The target is an NADH dehydrogenase from Dictyostelia, or possibly one domain of it. Its site is almost entirely helical, a hydrophobic stretch near the C-terminus together with neighbouring surfaces that carry charged side chains.

Target sequence: MEPYSRAELIVSVDSIWSVCERTMYAFEKCKIDNGNDPQACLKYSVSVAGCTQKIMREITKTCKPELDKAVHCVEENNMRTLKCTKETEELFKCFKTNSFEKLVLLIIDLYKN

The starting design is a 73-residue helical minibinder: SETDQELKERFIGLAERLLRSGDLDEKVAIYRQLEEVIRASAGNPELADKMEEVLDFLAVVKFTPEEAALLYN

Backbone model:
Amino acid sequence: MEPYSRAELIVSVDSIWSVCERTMYAFEKCKIDNGNDPQACLKYSVSVAGCTQKIMREITKTCKPELDKAVHCVEENNMRTLKCTKETEELFKCFKTNSFEKLVLLIIDLYKN
Amino acid sequence: SETDQELKERFIGLAERLLRSGDLDEKVAIYRQLEEVIRASAGNPELADKMEEVLDFLAVVKFTPEEAALLYN
């Protein structure tokens, strides 16, 4: 699993949440259904981490300049994203724009295979 | 019982309809139908995983964060 810095994760929260919310709800439901069993929901916690990694790879591949600007801003502002709303909004906008292109490629792949 | 090819074709058709829709109630209804196709595809995990990834990005593209809350309760 590739390590991403705290700054990288914090500035990307809106992008991660936009894709991974379903996986996070599945994990939460599993915990409710299975109580205190530490092994029962391991598959779902791995899935949440995997979804986060997938989105961070997409951001790094397609929105690196925006990511770097947002990271630089929060690192200069004590990890406070509210000081960096322009930069985080530009990062999320980049992610949404590239999400359409990603969607098209995924549909083409589904079509062909 | 639908074949994998029939499930794929139905999923893609619904995805195309969702992309063309502008009405929130219609978008939510189509999203639910896409979820049903994914569940019907559980016998082919590779196909179902691809469909889930498409659905995730359909949600990003077609719903605002506020609208997406309706999908997950």
């Amino acid at each position: 699993m590739e390590p991403y810095s705290r700054a990288e994760l914090i500035v990307s929260v809106d992008s991660i949440w936009s894709v991974c919310e379903r996986t996070m709800y599945a994990f939460e439901k599993c915990k409710i259904d299975n109580g205190n069993d530490p092994q029962a929901c391991l598959k779902y916690s791995v899935s949440v981490a995997g979804c986060t990694q997938k989105i961070m790879r997409e951001i790094t591949k397609t929105c690196k300049p925006e990511l770097d600007k947002a990271v630089h801003c929060v690192e200069e502002n004590n990890m406070r994203t509210l000081k960096c709303t322009k930069e985080t909004e530009e990062l999320f906008k980049c992610f949404k724009t590239n999400s359409f292109e990603k969607l098209v490629l995924l549909i083409i792949d589904l079509y062909k295979n | 019982s639908e074949t994998d090819q029939e499930l794929k074709e139905r999923f893609i058709g619904l995805a195309e309809r969702l992309l063309r829709s502008g009405d929130l109630d219609e978008k939510v209804a189509i999203y639910r139908q896409l979820e049903e196709v994914i569940r019907a595809s559980a016998g082919n995990p590779e196909l179902a995983d691809k469909m889930e990834e498409v659905l995730d990005f359909l949600a990003v593209v077609k719903f605002t964060p506020e609208e997406a809350a309706l999908l997950y309760n």

Binder helix 1 lies against target L110 and Y111, helix 3 runs across target L106, L103, V19 and R22, and helix 4 reaches target E21, R22 and Y25. All structures here are predicted, and every outcome is computed from the modelled interface rather than measured.

Round 1 makes L55→Y + D56→P in helix 3. Binder L55 only grazes target R22, while D56 forms a salt bridge with it. The variant is expected to be a much weaker binder than the start. Y55 now rests against R22 and binder E35 pairs with it, but P56 only meets target V19. Proline removes a charge and probably strains the helix, though the two changes are not separated here.

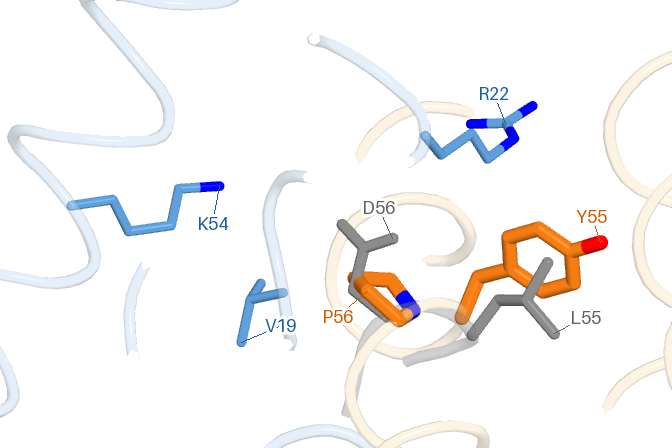
D56→P and L55→Y beside target V19, R22 and K54, with old side chains gray, new ones orange and target residues blue. Only one of the repeated predictions is pictured each time, with dashes for its possible hydrogen bonds; some don't hold up in repeat predictions, and the text doesn't count them.

Round 2 tries F11→H + L19→N in helix 1. Binder F11 leans on target L110, and L19 brushes target F100, L103 and I107. A far weaker binder is expected. No reliable placement emerges, plausibly because polar groups suit this greasy face poorly.

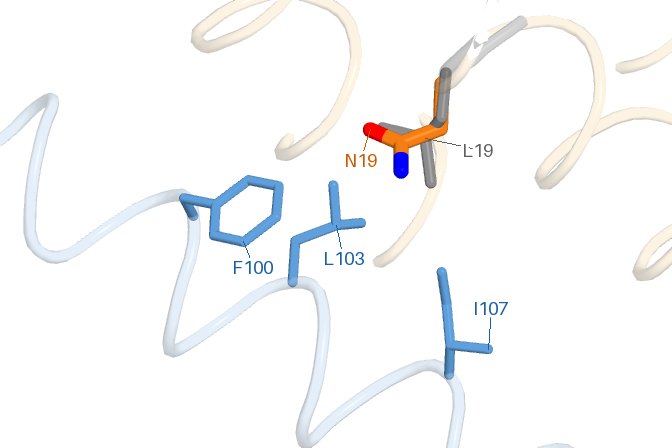
L19→N, overlaid on the earlier pose, with target F100, L103 and I107.

In round 3, I12→L alters a binder residue lying against target L110 and Y111. Predicted binding is essentially unchanged, and the start remains the running best. Leucine keeps the same partners, suggesting that either aliphatic shape fits.

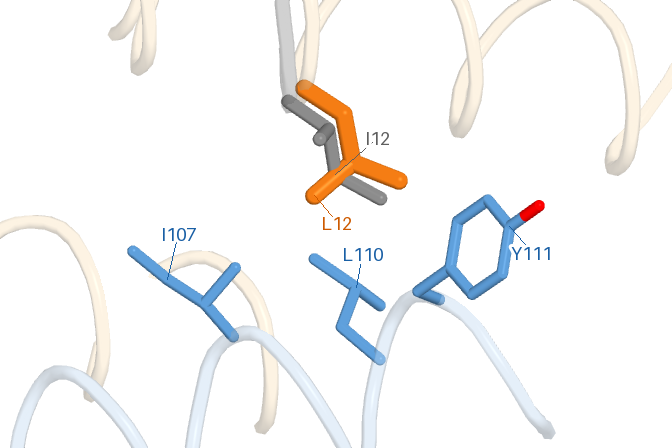
I12→L with target I107, L110 and Y111.

Round 4 combines L55→Y + F57→Y. Binder L55 is at the fringe of target R22, whereas F57 nestles among target V19, S99, K102, L103 and L106. This design is expected to be a stronger binder and becomes the running best. Y57 retains the phenylalanine's neighbours, while Y55 and binder E52 now press against R22. Covering the arginine may be what helps, but neither tyrosine can be credited alone. Since Y55 is acceptable here, proline looks the likelier culprit in round 1.

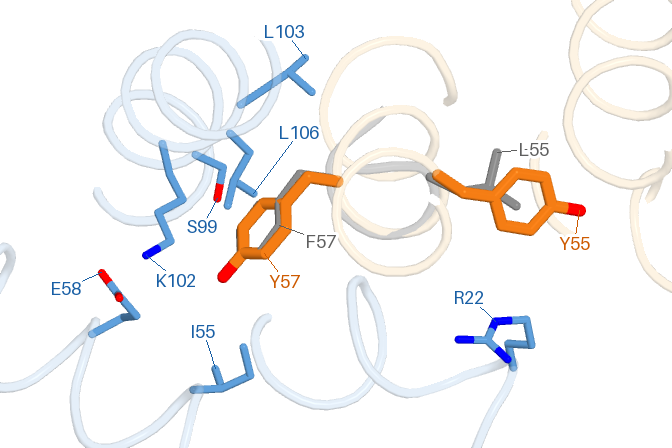
F57→Y and L55→Y among target R22, I55, E58, S99, K102, L103 and L106.

With both tyrosines carried forward, round 5 makes I12→S + E53→F. Binder I12 contacts target L110 and Y111; E53 lies on target L106 and, in the running best, pairs with target K54. The prediction is for a much weaker binder. Its pose is uncertain, but serine offers little hydrophobic surface and phenylalanine cannot form a salt bridge, so either could be responsible.

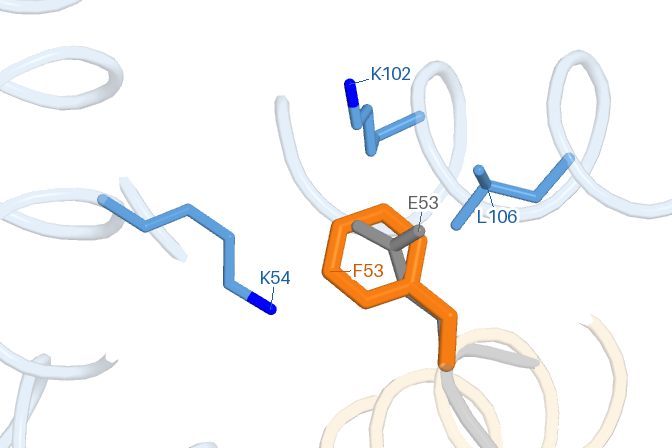
E53→F, superposed on the earlier pose, with target K54, K102 and L106.

Round 6, K50→Q + E53→R, concerns the salt bridges from binder K50 to target D109 and from binder E53 to target K54. The result is expected to be a far weaker binder. It finds no dependable pose. Charge matching probably matters, since glutamine is neutral and arginine would put a positive charge near the target's lysine.

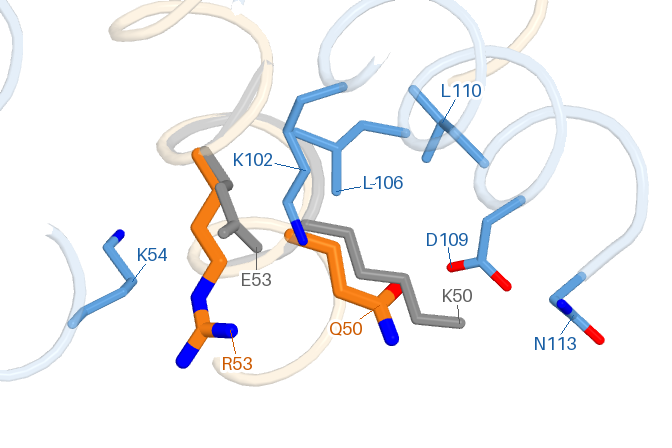
E53→R and K50→Q, overlaid on the earlier pose, with nearby target residues including K54, L106 and D109.

Round 7 makes the single change K8→A, where the binder's lysine lies along target L110. A much weaker binder is predicted. Alanine hardly reaches L110, and although binder V54 picks up target L103, binder E52 and Y55 stop packing against target R22. The lysine's long aliphatic stem may help seat the whole binder.

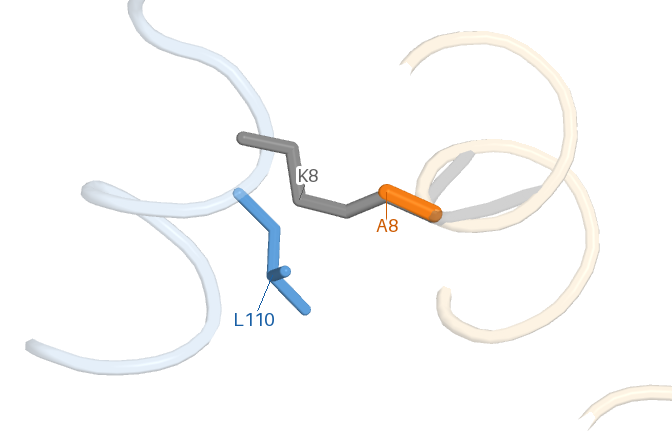
K8→A beside target L110, with the old binder laid onto the new pose.

Round 8 pairs K8→Y + E53→Q, replacing the binder residue on target L110 and the one that touches target K54 and L106. This too is expected to be a much weaker binder, and it cannot be placed with confidence. The ring may fit poorly, or the missing negative charge may be the cost.

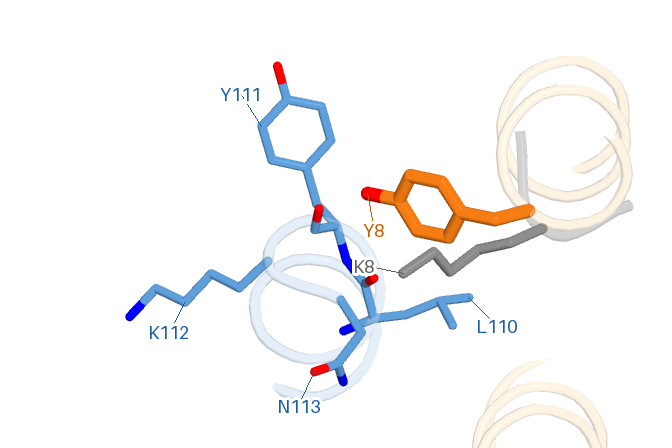
K8→Y with target L110, Y111, K112 and N113.

In round 9, Y55→E puts an acid where the binder's tyrosine covers target R22. The variant is expected to be a weaker binder. E55 does form a salt bridge with R22, but binder E52 loses its packing there. With binder E52 and D56 already nearby, another carboxylate probably offers less than a ring does.

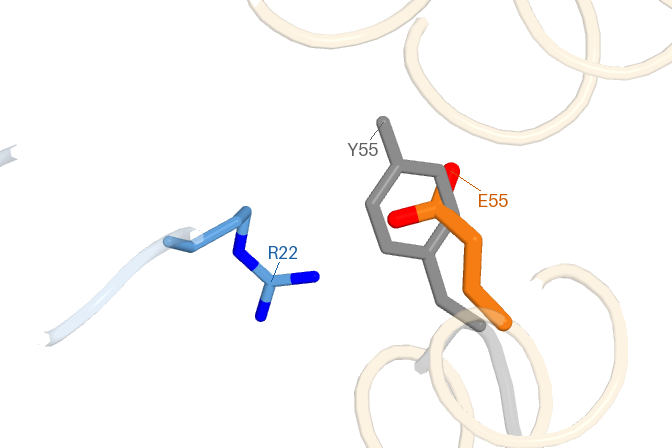
Y55→E next to target R22.

Round 10 brings K8→F + L19→V. Binder K8 rests on target L110, and L19 lightly touches target F100, L103 and I107. The expectation is a far weaker binder. With no trustworthy pose, contacts cannot explain it, though both designs with a ring at position 8 have fared badly.

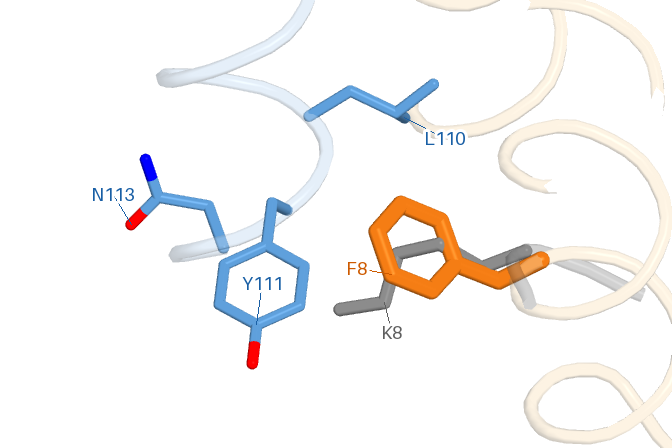
K8→F, superposed on the earlier pose, with target L110, Y111 and N113.

Round 11 makes E52→W, where the binder's glutamate both lies against target R22 and forms a salt bridge with it. A stronger binder is expected, and this becomes the running best. W52 gives up the ion pair but stays against R22. An indole offers a broad face for an arginine, possibly with cation–π attraction, while binder D56 still supplies the countercharge.

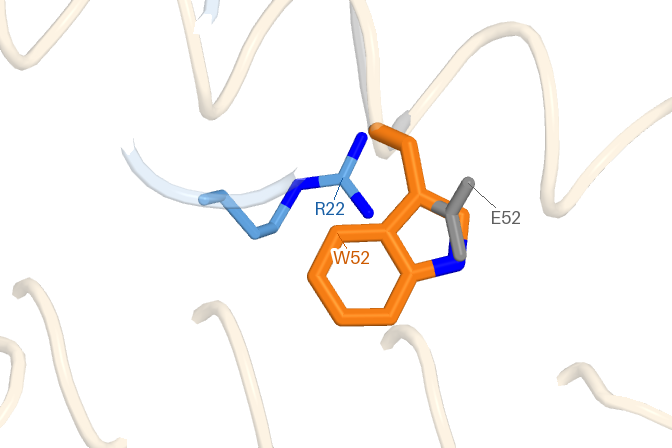
E52→W next to target R22.

On the design now carrying W52, Y55 and Y57, round 12 tries K8→R + V60→I. Binder K8 touches target L110 and hydrogen-bonds to its backbone; V60 sits on target S18 and V19. The variant is expected to be a much weaker binder. Both side chains gain partners, R8 adding target Y111 and N113, and I60 adding target F95 and S99. However, binder E53 loses its bridge to target K54 and Y57 leaves target V19, so the added bulk may displace the centre of the interface.

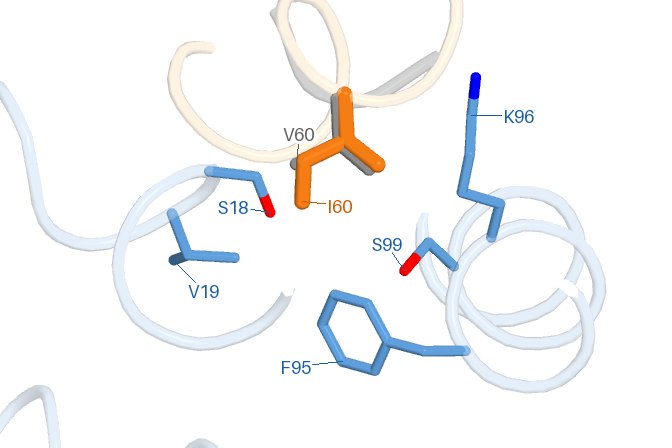
V60→I with target S18, V19, F95, K96 and S99.

Round 13 is L47→F + L58→E in helix 3. Binder L47 just skims target L110, and L58 lies against target L103. A far weaker binder is predicted, with no well-defined pose. Burying a carboxylate against leucine is a likely penalty, although the larger residue at 47 could contribute.

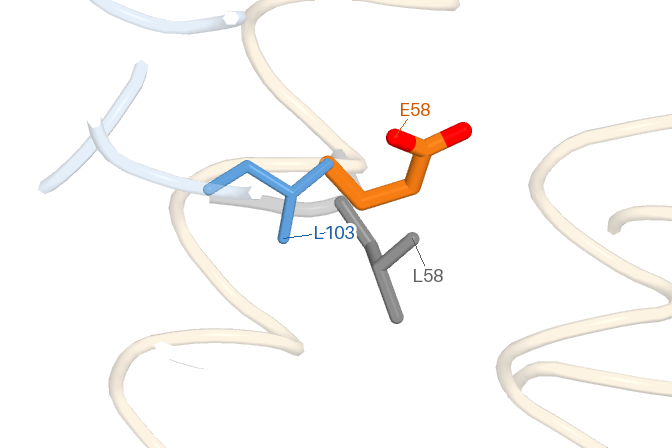
L58→E, overlaid on the earlier pose, with target L103.

In round 14, D56→K reverses the charge of the binder residue that pairs with target R22. This is expected to be a much weaker binder. K56 settles on target V19 instead; binder E35 takes up a bridge to R22, but binder R39 also comes close to that like charge. The single change argues that R22 favors an acid at position 56.

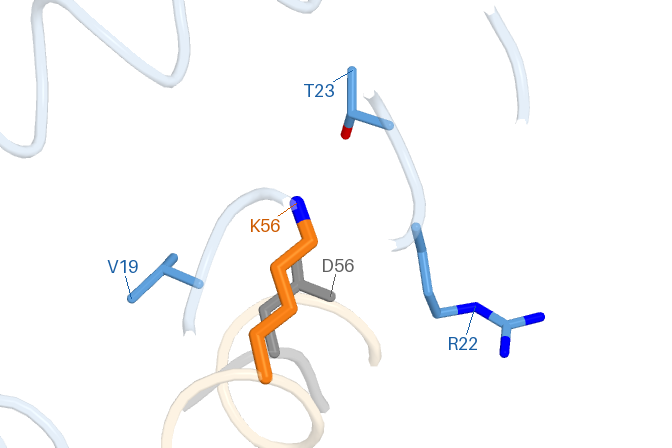
D56→K with target V19, R22 and T23.

Round 15 makes D56→A + Y57→P. Binder D56 pairs with target R22, while Y57 sits among target V19, S99, K102, L103 and L106 and, in the running best, hydrogen-bonds to target E58. The design is expected to be a far weaker binder. A56 scarcely meets V19 and P57 keeps only L103. Binder W52 and Y55 come off R22, and E53 loses its salt bridge. Lost side-chain contacts and a distorted helix could both play a part.

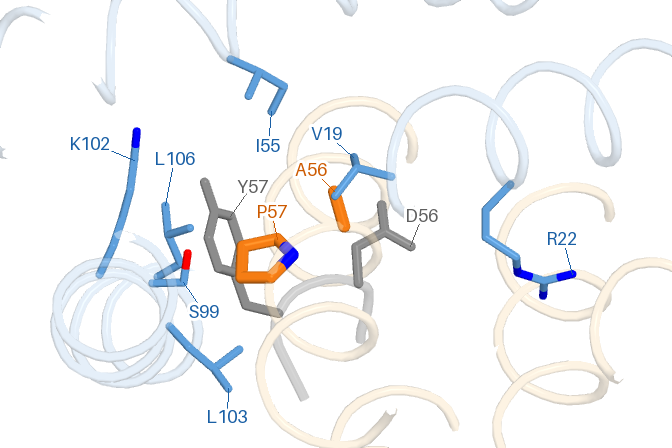
Y57→P and D56→A with target residues including V19, R22, L103 and L106.

Round 16 changes that same binder tyrosine alone, Y57→Q, in its niche between target V19 and the helix bearing L103. Again a much weaker binder is expected. Glutamine hydrogen-bonds to the backbone of target S99 and still touches K102, L103 and L106, but it misses target V19 and E58, and the bridge from binder E53 disappears. The niche seems to need a ring's volume.

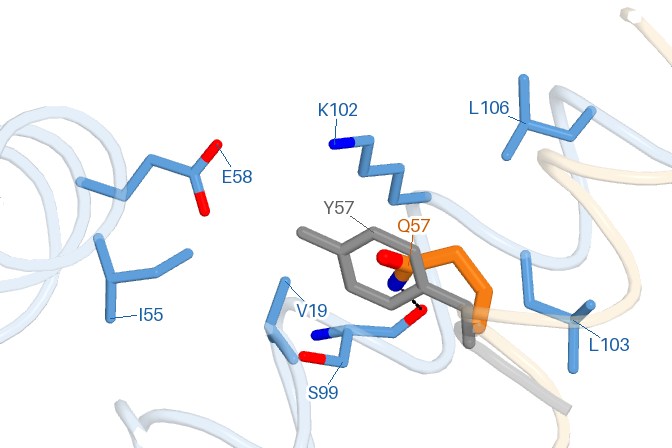
Y57→Q among target V19, I55, E58, S99, K102, L103 and L106.

Round 17 tries V54→F, where the binder's valine fits against target L106 and I107. The prediction is a far weaker binder. F54 extends to target L103 and L110, but binder M51 loses L110, Y57 loses L106, and E53 switches from target K54 to K102. The ring probably acts as a wedge, gaining contact at its neighbours' expense.

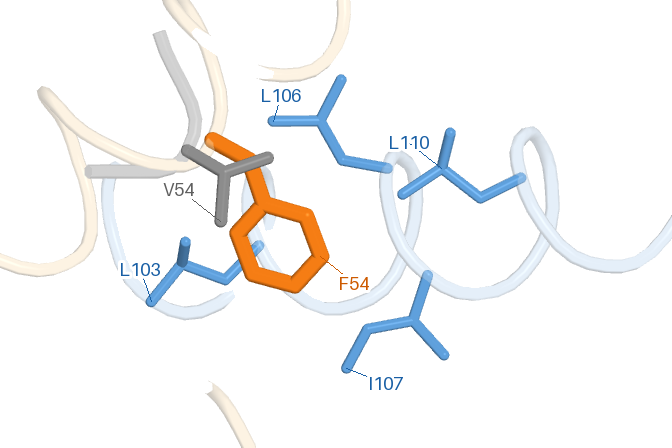
V54→F with target L103, L106, I107 and L110.

In round 18, W52→Q replaces the binder's indole on target R22. This variant is expected to be a much weaker binder. Glutamine makes only glancing contact, binder D56 loses its bridge to R22, and K8 loses its hydrogen bond to target L110. The tryptophan may help hold the arginine where the aspartate can reach it.

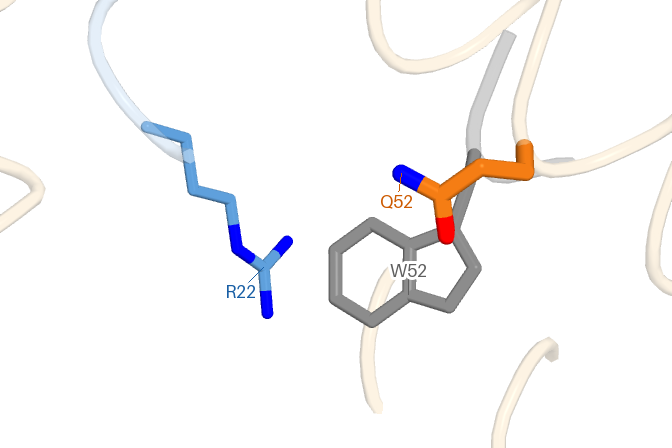
W52→Q next to target R22.

Round 19 combines D56→A + Y72→N. Binder D56 pairs with target R22, and Y72, in helix 4, lies across target E21, R22 and Y25. A far weaker binder is expected. A56 rests on target V19, which binder V60 leaves, and N72 has no persistent partner. Both changes strip contacts from R22, a plausible cause, but their shares cannot be separated.

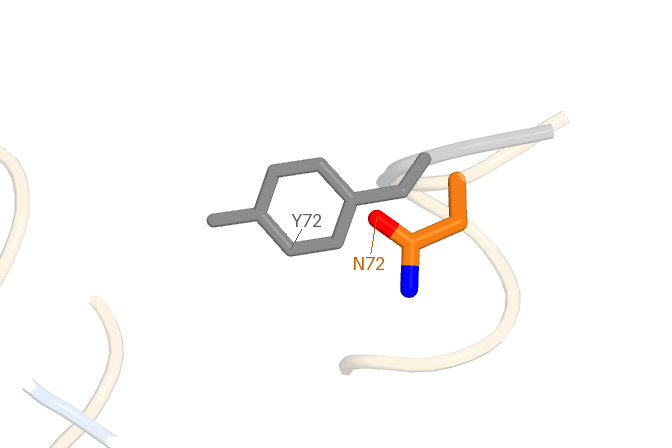
Y72→N, with the old binder laid onto the new pose and no target residue near enough to draw.

The best design overall is that of round 11, carrying E52→W + L55→Y + F57→Y, and it is expected to be a much stronger binder than the start, with a confidently predicted interface.

Final sequence: SETDQELKERFIGLAERLLRSGDLDEKVAIYRQLEEVIRASAGNPELADKMWEVYDYLAVVKFTPEEAALLYN

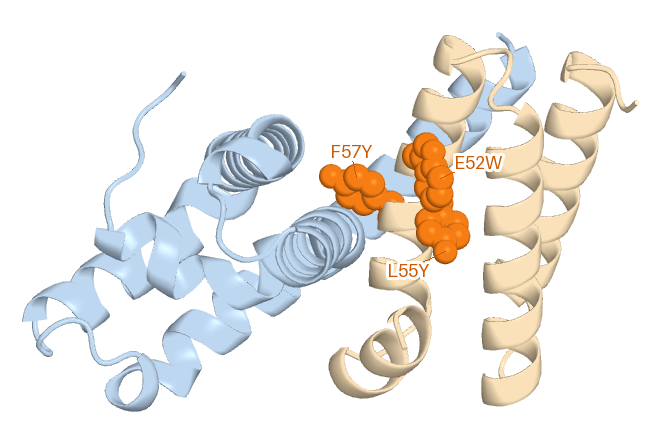
The whole final complex, with the target pale blue, the binder pale orange and side chains that differ from the start as orange spheres.

The predictions favor a binder that surrounds target R22 with rings and a well-placed acid: W52, Y55 and Y72 against the arginine, and D56 paired with it. Single changes support the choices at 52, 55 and 56, while Y72 is only varied alongside another position. They also favor an aromatic residue at binder position 57, filling the niche between target V19, L103 and L106.

Along the target's hydrophobic stretch from F100 to Y111, modelled fit appears to matter more than added bulk. The binder does best with a compact valine at 54, isoleucine or leucine at 12, and lysine at 8 reaching target L110. Paired changes suggest, less firmly, keeping binder F11, L58 and V60, along with the bridges from K50 to target D109 and from E53 to target K54. What the predictions disfavor is proline in helix 3, loss of the acid at 56, glutamine or glutamate in place of the rings at 52, 55 and 57, and larger side chains that win contacts by dislodging their neighbours.